Q: The target is Protein C10, with this sequence: MASASAQPAALSAEQAKVVLAEVIQAFSAPENAVRMDEARDNACNDMGKMLQFVLPVATQIQQEVIKAYGFSCDGEGVLKFARLVKSYEAQDPEIASLSGKLKALFLPPMTLPRPCVPEDNKCACG

The starting binder is: PPFLETLIRILIEAVRIASREERRRVVREAARREFASEEGRQLAVDLFDLLEPYFDEWIKQNGPLPPPNNQ

Predicted complex (target, then binder):
């Protein structure tokens, strides 16, 4: 009786771990890593541009994975997945660890500014 | 999608605010204004709560985000 009704409509804690691991692995796929790197380059370590360019790409990568598990293919689906994961974090340290890894994938470190390259770099050699 | 685009706009506005408590207030007010359902409002607040420590650290290092059309 203590387990609330909210979780039975979605994923168990074990299923959530599987999905989290798959999402994290998806960010390592070469095509997705390129998309993330391009988005980070466009953001130039600016928080407003990070939200505009990086967050949508990160959301799309997550959507492609979680749609197989019944979540909608949109921003609400990703946020509902995040809410589900959060509901397990207090009771499952592995989920908390995986959740932290996921956040690190799309919240770039503040101490790693890769400024846009010098402006006089037109094409490789002009 | 319109939900994520709206939410991103709210978050960008929040990063322009140096005061932590004022950021929280503005996000809650914007969510109530932009989203009709309580579920949408709560999802918006949940994402902000997730990102808030990152916003705090960024603002400490860089200052708040300047307005785009500072008149």
């Amino acid at each position: 009786m203590a387990s609330a009704s909210a979780q039975p409509a979605a994923l168990s804690a074990e299923q959530a771990k599987v999905v989290l691991a798959e999402v994290i692995q998806a960010f390592s796929a070469p095509e997705n890593a390129v998309r993330m790197d391009e988005a980070r380059d466009n953001a130039c370590n600016d928080m407003g541009k990070m939200l505009q360019f990086v967050l949508p790409v990160a959301t799309q990568i997550q959507q492609e994975v979680i749609k197989a598990y019944g979540f909608s293919c949109d921003g609400e689906g990703v946020l509902k997945f995040a809410r589900l994961v959060k509901s397990y974090e207090a009771q499952d340290p592995e989920i908390a660890s995986l959740s932290g890894k996921l956040k690190a994938l799309f919240l770039p470190p503040m101490t790693l500014p890769r400024p846009c390259v010098p402006e006089d770099n037109k094409c490789a050699c002009g | 999608p319109p939900f994520l685009e709206t939410l991103i706009r709210i978050l960008i506005e929040a990063v322009r605010i140096a005061s932590r408590e004022e950021r929280r207030r503005v996000v809650r007010e914007a969510a109530r204004r932009e989203f009709a359902s309580e579920e949408g409002r709560q999802l918006a607040v949940d994402l902000f709560d997730l990102l808030e420590p990152y916003f705090d650290e960024w603002i400490k290092q860089n200052g708040p985000l300047p307005p785009p059309n500072n008149q």

A: Every structure and effect described here comes from a computed prediction of the interface, not from a measurement.

Q: What does Y54N do to the binder?

A: The modelled interaction gets weaker. Tyr54, in the binder's third helix, lies against the target's Met47, Leu107, Pro108 and Met110 and hydrogen-bonds to the Pro108 backbone. Asparagine only grazes target Lys103 and Leu107, and is probably too short and polar to cover this nonpolar patch. The starting binder remains the parent sequence, which changes only when a design improves on it.

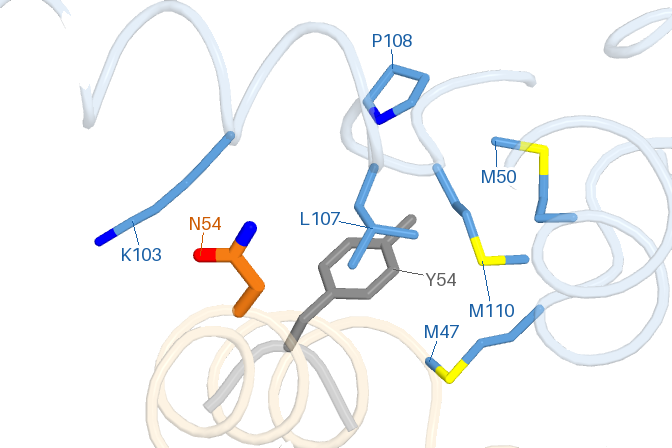
Y54N near target Met47, Leu107, Pro108 and Met110, with the old side chain gray, the new one orange and target residues blue. In every panel, a dashed line is a polar contact in that particular model; the text follows the consensus of the predictions, so the two can differ.

Q: What about L11M, I12S and V15S together?

A: They are expected to hurt badly. In the first helix, Leu11 meets target Leu51, Ile12 meets Leu51 and Gln52, and Val15 meets Met47. The mutant cannot be placed reliably on the target. The serines may strip away needed hydrophobic surface, but no mutation can be singled out.

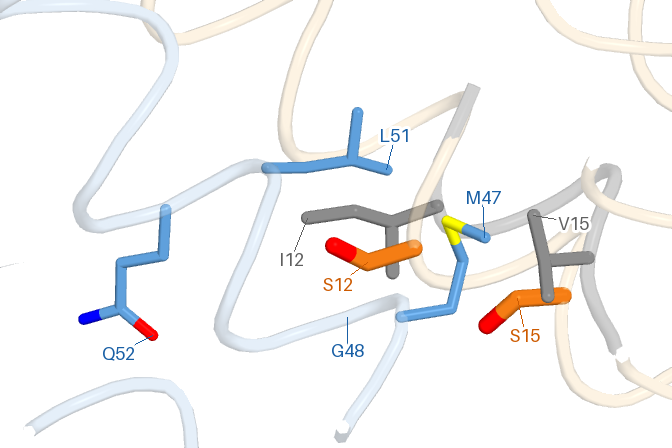
I12S and V15S beside target Met47, Gly48, Leu51 and Gln52.

Q: How does N62F fare?

A: The modelled interaction is essentially unchanged. Asn62, in the third helix, has no stable partner, whereas phenylalanine lies along the target from Met110 to Pro113. The added contact brings no evident benefit, and the mutation is not kept.

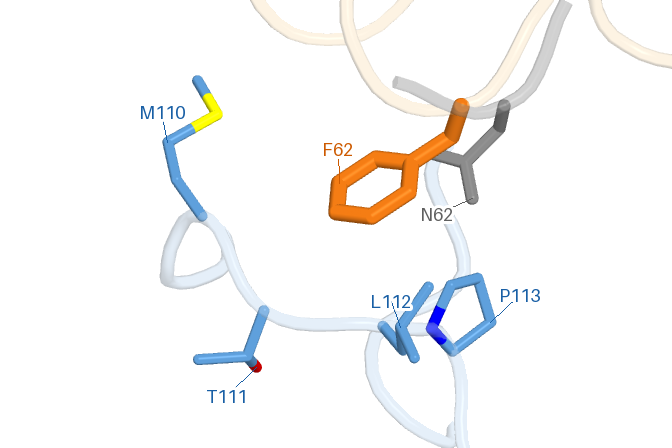
N62F alongside target Met110, Thr111, Leu112 and Pro113.

Q: And a design with I12M, Y54L and L65Y?

A: This weakens the modelled interaction. Binder Met12 keeps target Leu51 and trades Gln52 for Gly48. In the binder's loop, Leu65 touches target Gly48, while its replacement hydrogen-bonds to target Asp46. Leu54 retains only Leu107 from the tyrosine's target patch, a plausible cause given Y54N.

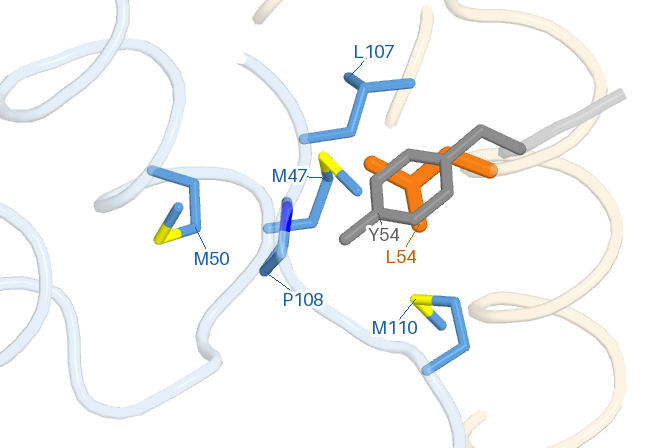
Y54L with target Met47, Leu107, Pro108 and Met110.

Q: What happens with L65Y alone?

A: The modelled interaction gets stronger, and this design becomes the parent sequence. Where leucine reaches only target Gly48, tyrosine rests against Asp46, Met47 and Gly48, hydrogen-bonding to Asp46 and the Gly48 backbone. A ring with a polar tip seems to suit this junction of loop and helix. The previous design's loss therefore probably comes from its other mutations.

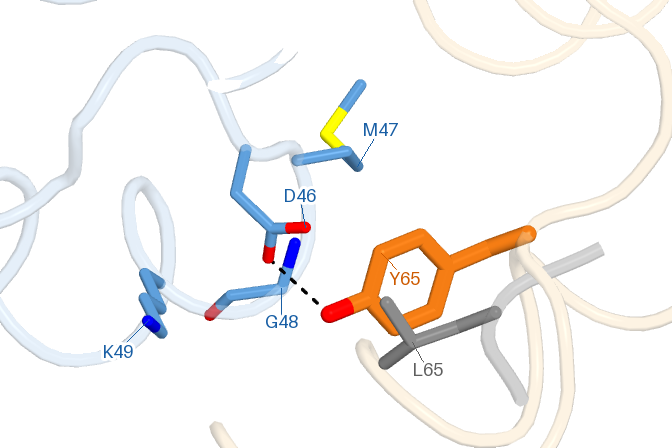
L65Y next to target Asp46, Met47 and Gly48.

Q: What do F3Y, A30E and G40R do?

A: Together they are expected to help, and all join the parent sequence. Gly40, in the third helix, has no lasting contact, but arginine forms a salt bridge with target Glu76. Tyr3, in the first helix, keeps the phenylalanine's contacts with target Glu76 and Leu79 and adds Gly75. Position 30, in the second helix, stays out of the interface. The charge pair is a plausible contributor, though it is not tested alone.

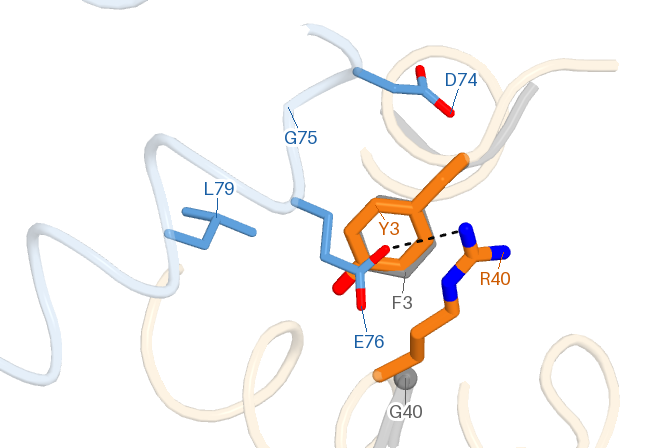
F3Y and G40R near target Gly75, Glu76 and Leu79.

Q: How about Y65T?

A: The modelled interaction becomes much weaker. Threonine has no stable contact, so the tyrosine's hydrogen bonds to target Asp46 and the Gly48 backbone disappear, along with its contact with Met47. A hydroxyl on so short a side chain apparently cannot reach.

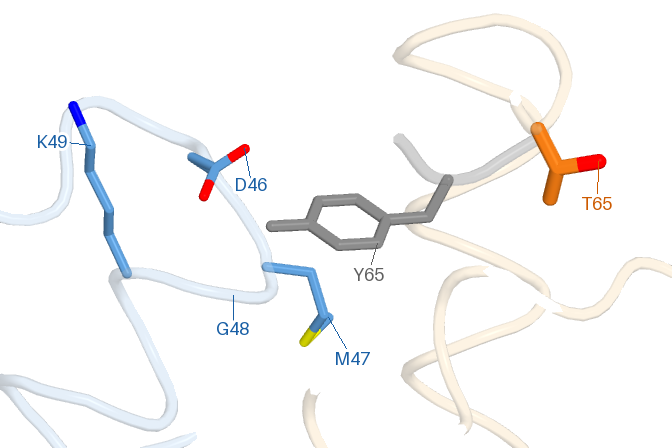
Y65T with target Asp46, Met47 and Gly48.

Q: What comes of R28E, Q42E and L47A?

A: They strengthen the modelled interaction and are carried into the parent sequence. In the third helix, Ala47 still touches target Leu79, as leucine does, and Glu42 brushes target Arg83, where glutamine has no regular contact. Position 28, in the second helix, remains unengaged. Elsewhere, binder Tyr54 gains a hydrogen bond to the target's Pro108 backbone, while Tyr65 loses its bond to Gly48. Less bulk at 47 or negative charge near Arg83 might help, but the effects cannot be separated.

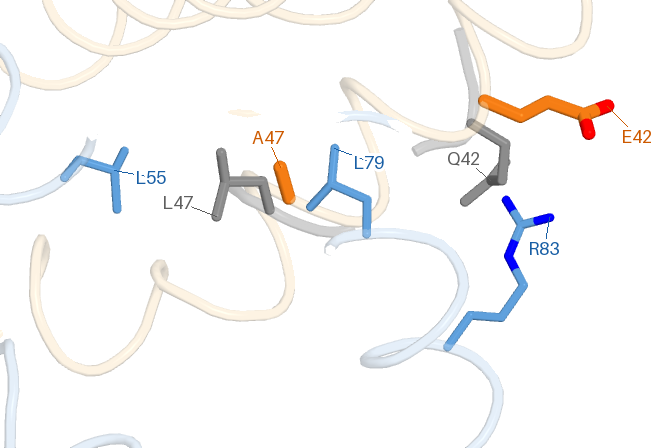
L47A and Q42E near target Leu55, Leu79 and Arg83.

Q: What is the effect of Y65Q?

A: It is expected to hurt greatly. Glutamine can form hydrogen bonds, yet it keeps none of the tyrosine's contacts with target Asp46, Met47 and Gly48. The binder shifts, and its Leu4, Ile8 and Leu11 lose contacts too, suggesting that Tyr65 helps position the whole binder.

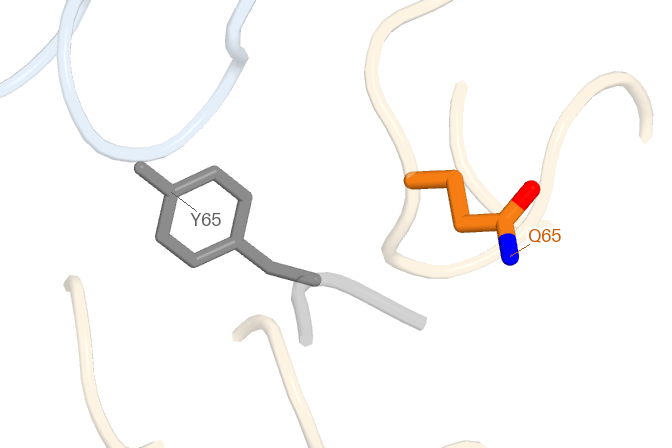
Y65Q, with the old binder superimposed on the new pose.

Q: And A47M, Y54P and Y65Q in one design?

A: The modelled interaction is far weaker. The binder's new Met47 reaches beyond target Leu79 to Leu55 and Phe106, but Gln65 again lacks a partner, and Pro54 only skims target Leu107 and Met110. Proline may also distort the helix, although Y65Q alone already causes a large predicted loss.

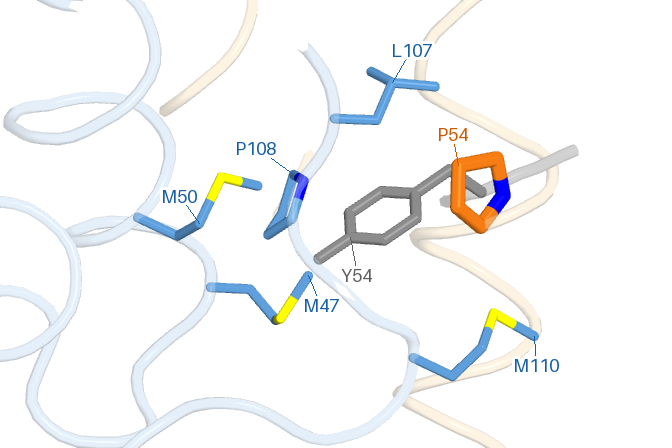
Y54P beside target Met47, Leu107, Pro108 and Met110.

Q: How do I8T, F55S and Y65F turn out?

A: They sharply weaken the modelled interaction. In the first helix, Thr8 keeps target Leu51 but loses Gln52 and Pro56. In the third, Phe55 covers target Met47 and Leu51, whereas serine hardly reaches Met47. The binder moves, and Phe65 sits against target Arg40 and Pro108, with no hydroxyl to bond to Asp46. Since nonpolar contacts change too, the hydroxyl's own contribution is unclear.

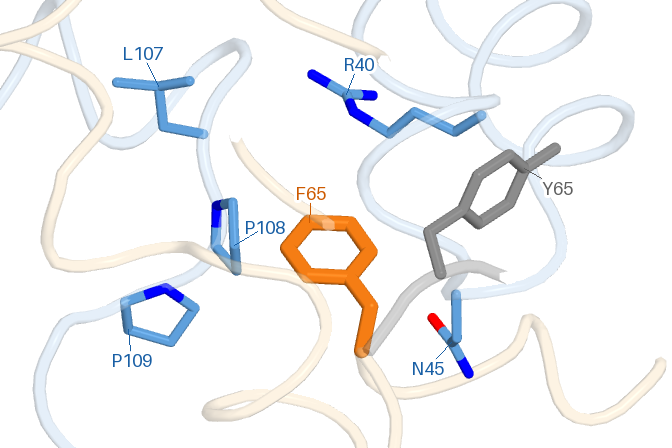
Y65F near target Arg40 and Pro108, with the old binder overlaid on the new pose.

Q: What about E39K, R40I and E42L?

A: These third-helix mutations are expected to hurt severely. Binder Glu39 and Arg40 lose their salt bridges to target Lys80 and Glu76, respectively, and Glu42 loses its light touch on Arg83. Lys39 pairs with Glu76 instead, but neither Ile40 nor Leu42 finds a partner. The parent sequence's charges seem to match this target helix better.

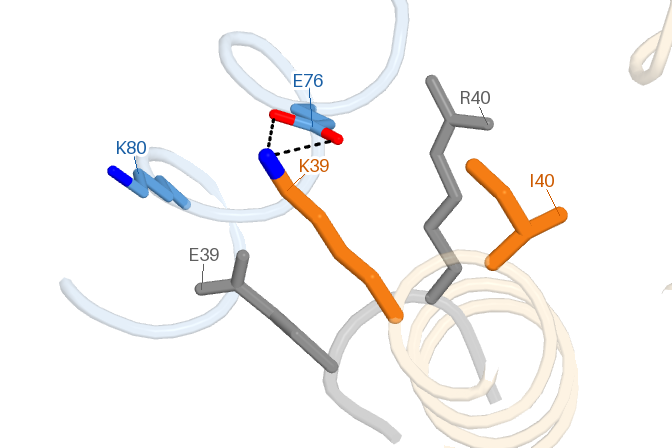
E39K and R40I with target Glu76 and Lys80.

Q: What does V15A do?

A: The modelled interaction gets weaker. Alanine still touches target Met47, as valine does, but binder Tyr54 loses target Met110 and its hydrogen bond to the Pro108 backbone. The smaller side chain may let this end of the interface settle differently.

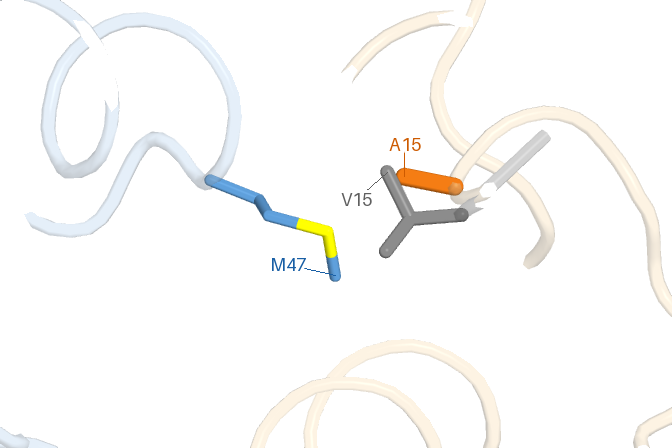
V15A beside target Met47.

Q: How does a design with R40Q, F55M and Y65K compare?

A: Its modelled interaction is much weaker. Binder Gln40 offers target Glu76 a hydrogen bond in place of a salt bridge, Met55 keeps target Met47 but loses Leu51, and Lys65 makes no lasting contact despite the opposite charge on target Asp46. Losing Tyr65 could be enough to explain this.

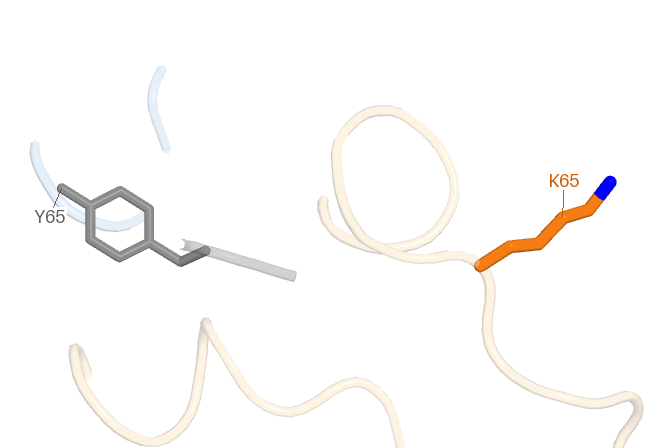
Y65K, with the old binder aligned to the new pose.

Q: And R40K, L50V and Y65I?

A: The combination is expected to hurt a great deal. Binder Lys40 preserves the salt bridge to target Glu76, and Val50, in the third helix, keeps the leucine's partner, target Lys103, while adding Lys86. Ile65 only brushes target Asp46, Met47 and Gly48, making the missing tyrosine the likeliest cause.

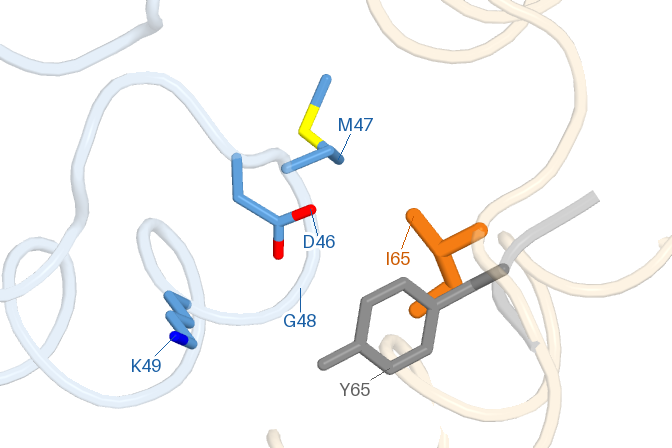
Y65I near target Asp46, Met47 and Gly48.

Q: What happens with Y3S, G63W and Y65T?

A: The modelled interaction weakens greatly. Binder Ser3 gives up target Glu76 and Leu79, loop position 63 has no stable partner before or after, and Thr65 loses the target's Asp46 patch. Y65T alone is very costly in an earlier parent sequence, so the share of the other mutations is uncertain.

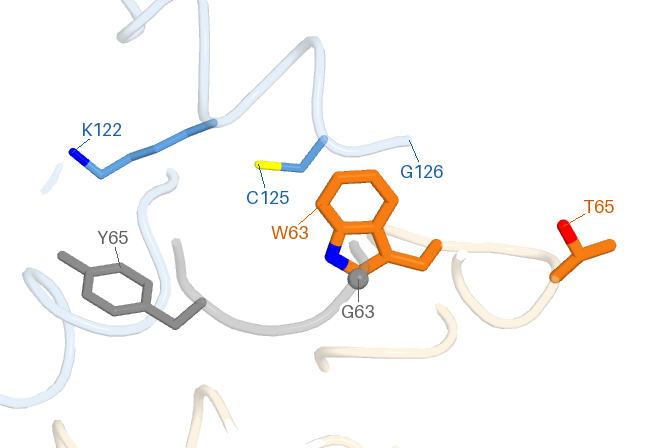
Y65T and G63W with target Lys122, Cys125 and Gly126, the old binder superimposed on the new pose.

Q: What about D46E, A47I and Q61Y?

A: These are expected to hurt substantially. All lie in the third helix. Glu46 keeps the aspartate's salt bridge to target Arg83, Ile47 still meets target Leu79, and Tyr61 rests on target Met110 and Thr111, where glutamine only grazes Met110. Binder Leu50 moves from target Lys103 to Lys86. These contacts do not explain so large a loss.

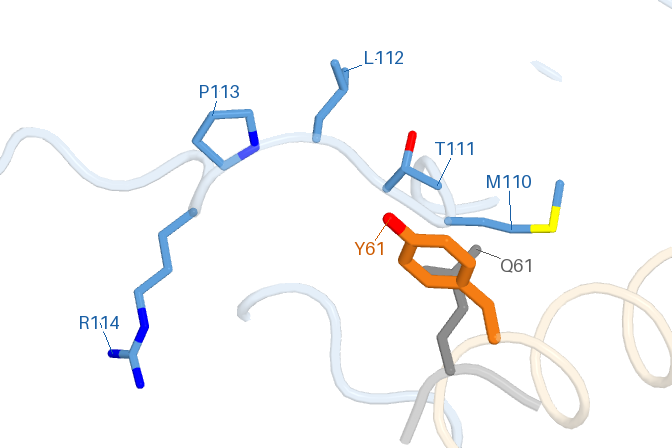
Q61Y alongside target Met110, Thr111, Leu112 and Pro113.

Q: How do Y3H, I8K and E39W fare?

A: The modelled interaction gets far weaker, and the binder has no reliable placement. In the parent sequence, Tyr3 meets target Glu76 and Leu79, Ile8 meets Leu51, Gln52 and Pro56, and Glu39 pairs with Lys80. Putting a charge into a largely nonpolar site and removing a salt bridge could both contribute.

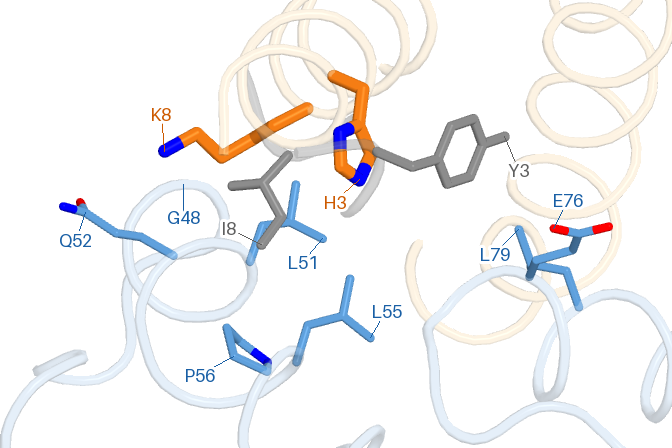
I8K and Y3H near target Leu51, Gln52, Pro56, Glu76 and Leu79.

Q: What is the effect of V15W?

A: It is expected to hurt badly. Tryptophan still contacts target Met47, but binder Leu11 loses target Leu51, and Tyr54 loses both Met47 and its hydrogen bond to the Pro108 backbone. The large ring probably crowds its neighbours. Taken with V15A, this suggests a site suited to something near valine's size.

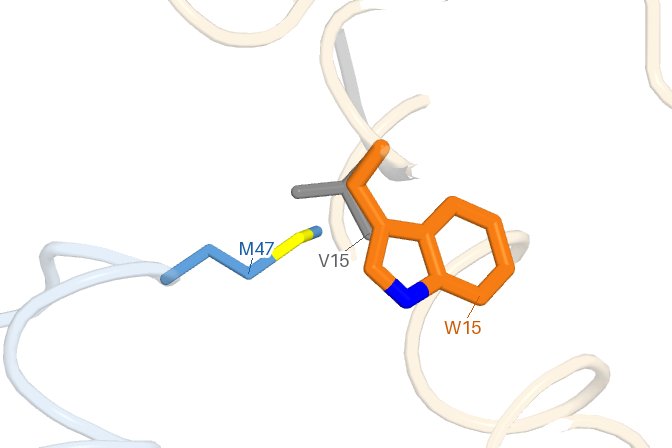
V15W beside target Met47.

Q: Which design is best overall?

A: It is the one carrying F3Y, R28E, A30E, G40R, Q42E, L47A and L65Y, whose modelled interaction is far stronger than the starting binder's.

Its sequence is: PPYLETLIRILIEAVRIASREERRRVVEEEARREFASEERRELAVDAFDLLEPYFDEWIKQNGPYPPPNNQ

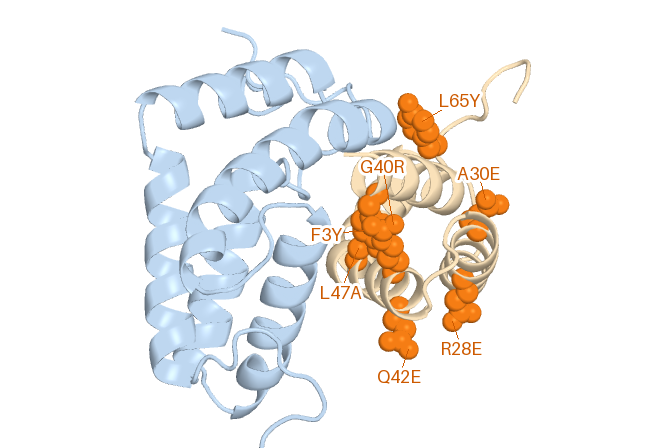
The whole final complex, with the target pale blue, the binder pale orange and side chains that differ from the start as orange spheres.

Q: What does this target want from a binder?

A: The predictions favor tyrosines at binder positions 54 and 65, each supported by single mutations. Tyr65 covers target Asp46 to Gly48 and hydrogen-bonds to Asp46, while Tyr54 spans the nonpolar patch of target Met47, Met50, Leu107, Pro108 and Met110. Valine at 15, against target Met47, is preferred to both alanine and tryptophan.

Evidence from combined mutations is less direct. It favors hydrophobic side chains at binder positions 8, 11, 12 and 55 around target Leu51, with an aromatic ring at 3 and perhaps a small residue at 47 against target Leu79. It also favors complementary charges, with binder Glu39 facing target Lys80 and binder Arg40 facing target Glu76. The best design retains binder Asp46 opposite target Arg83 as well.

The predictions argue against replacing Tyr54 or Tyr65, making the hydrophobic face polar, or disrupting the charge pattern. Extra contact along target Met110 to Pro113 brings no predicted gain by itself.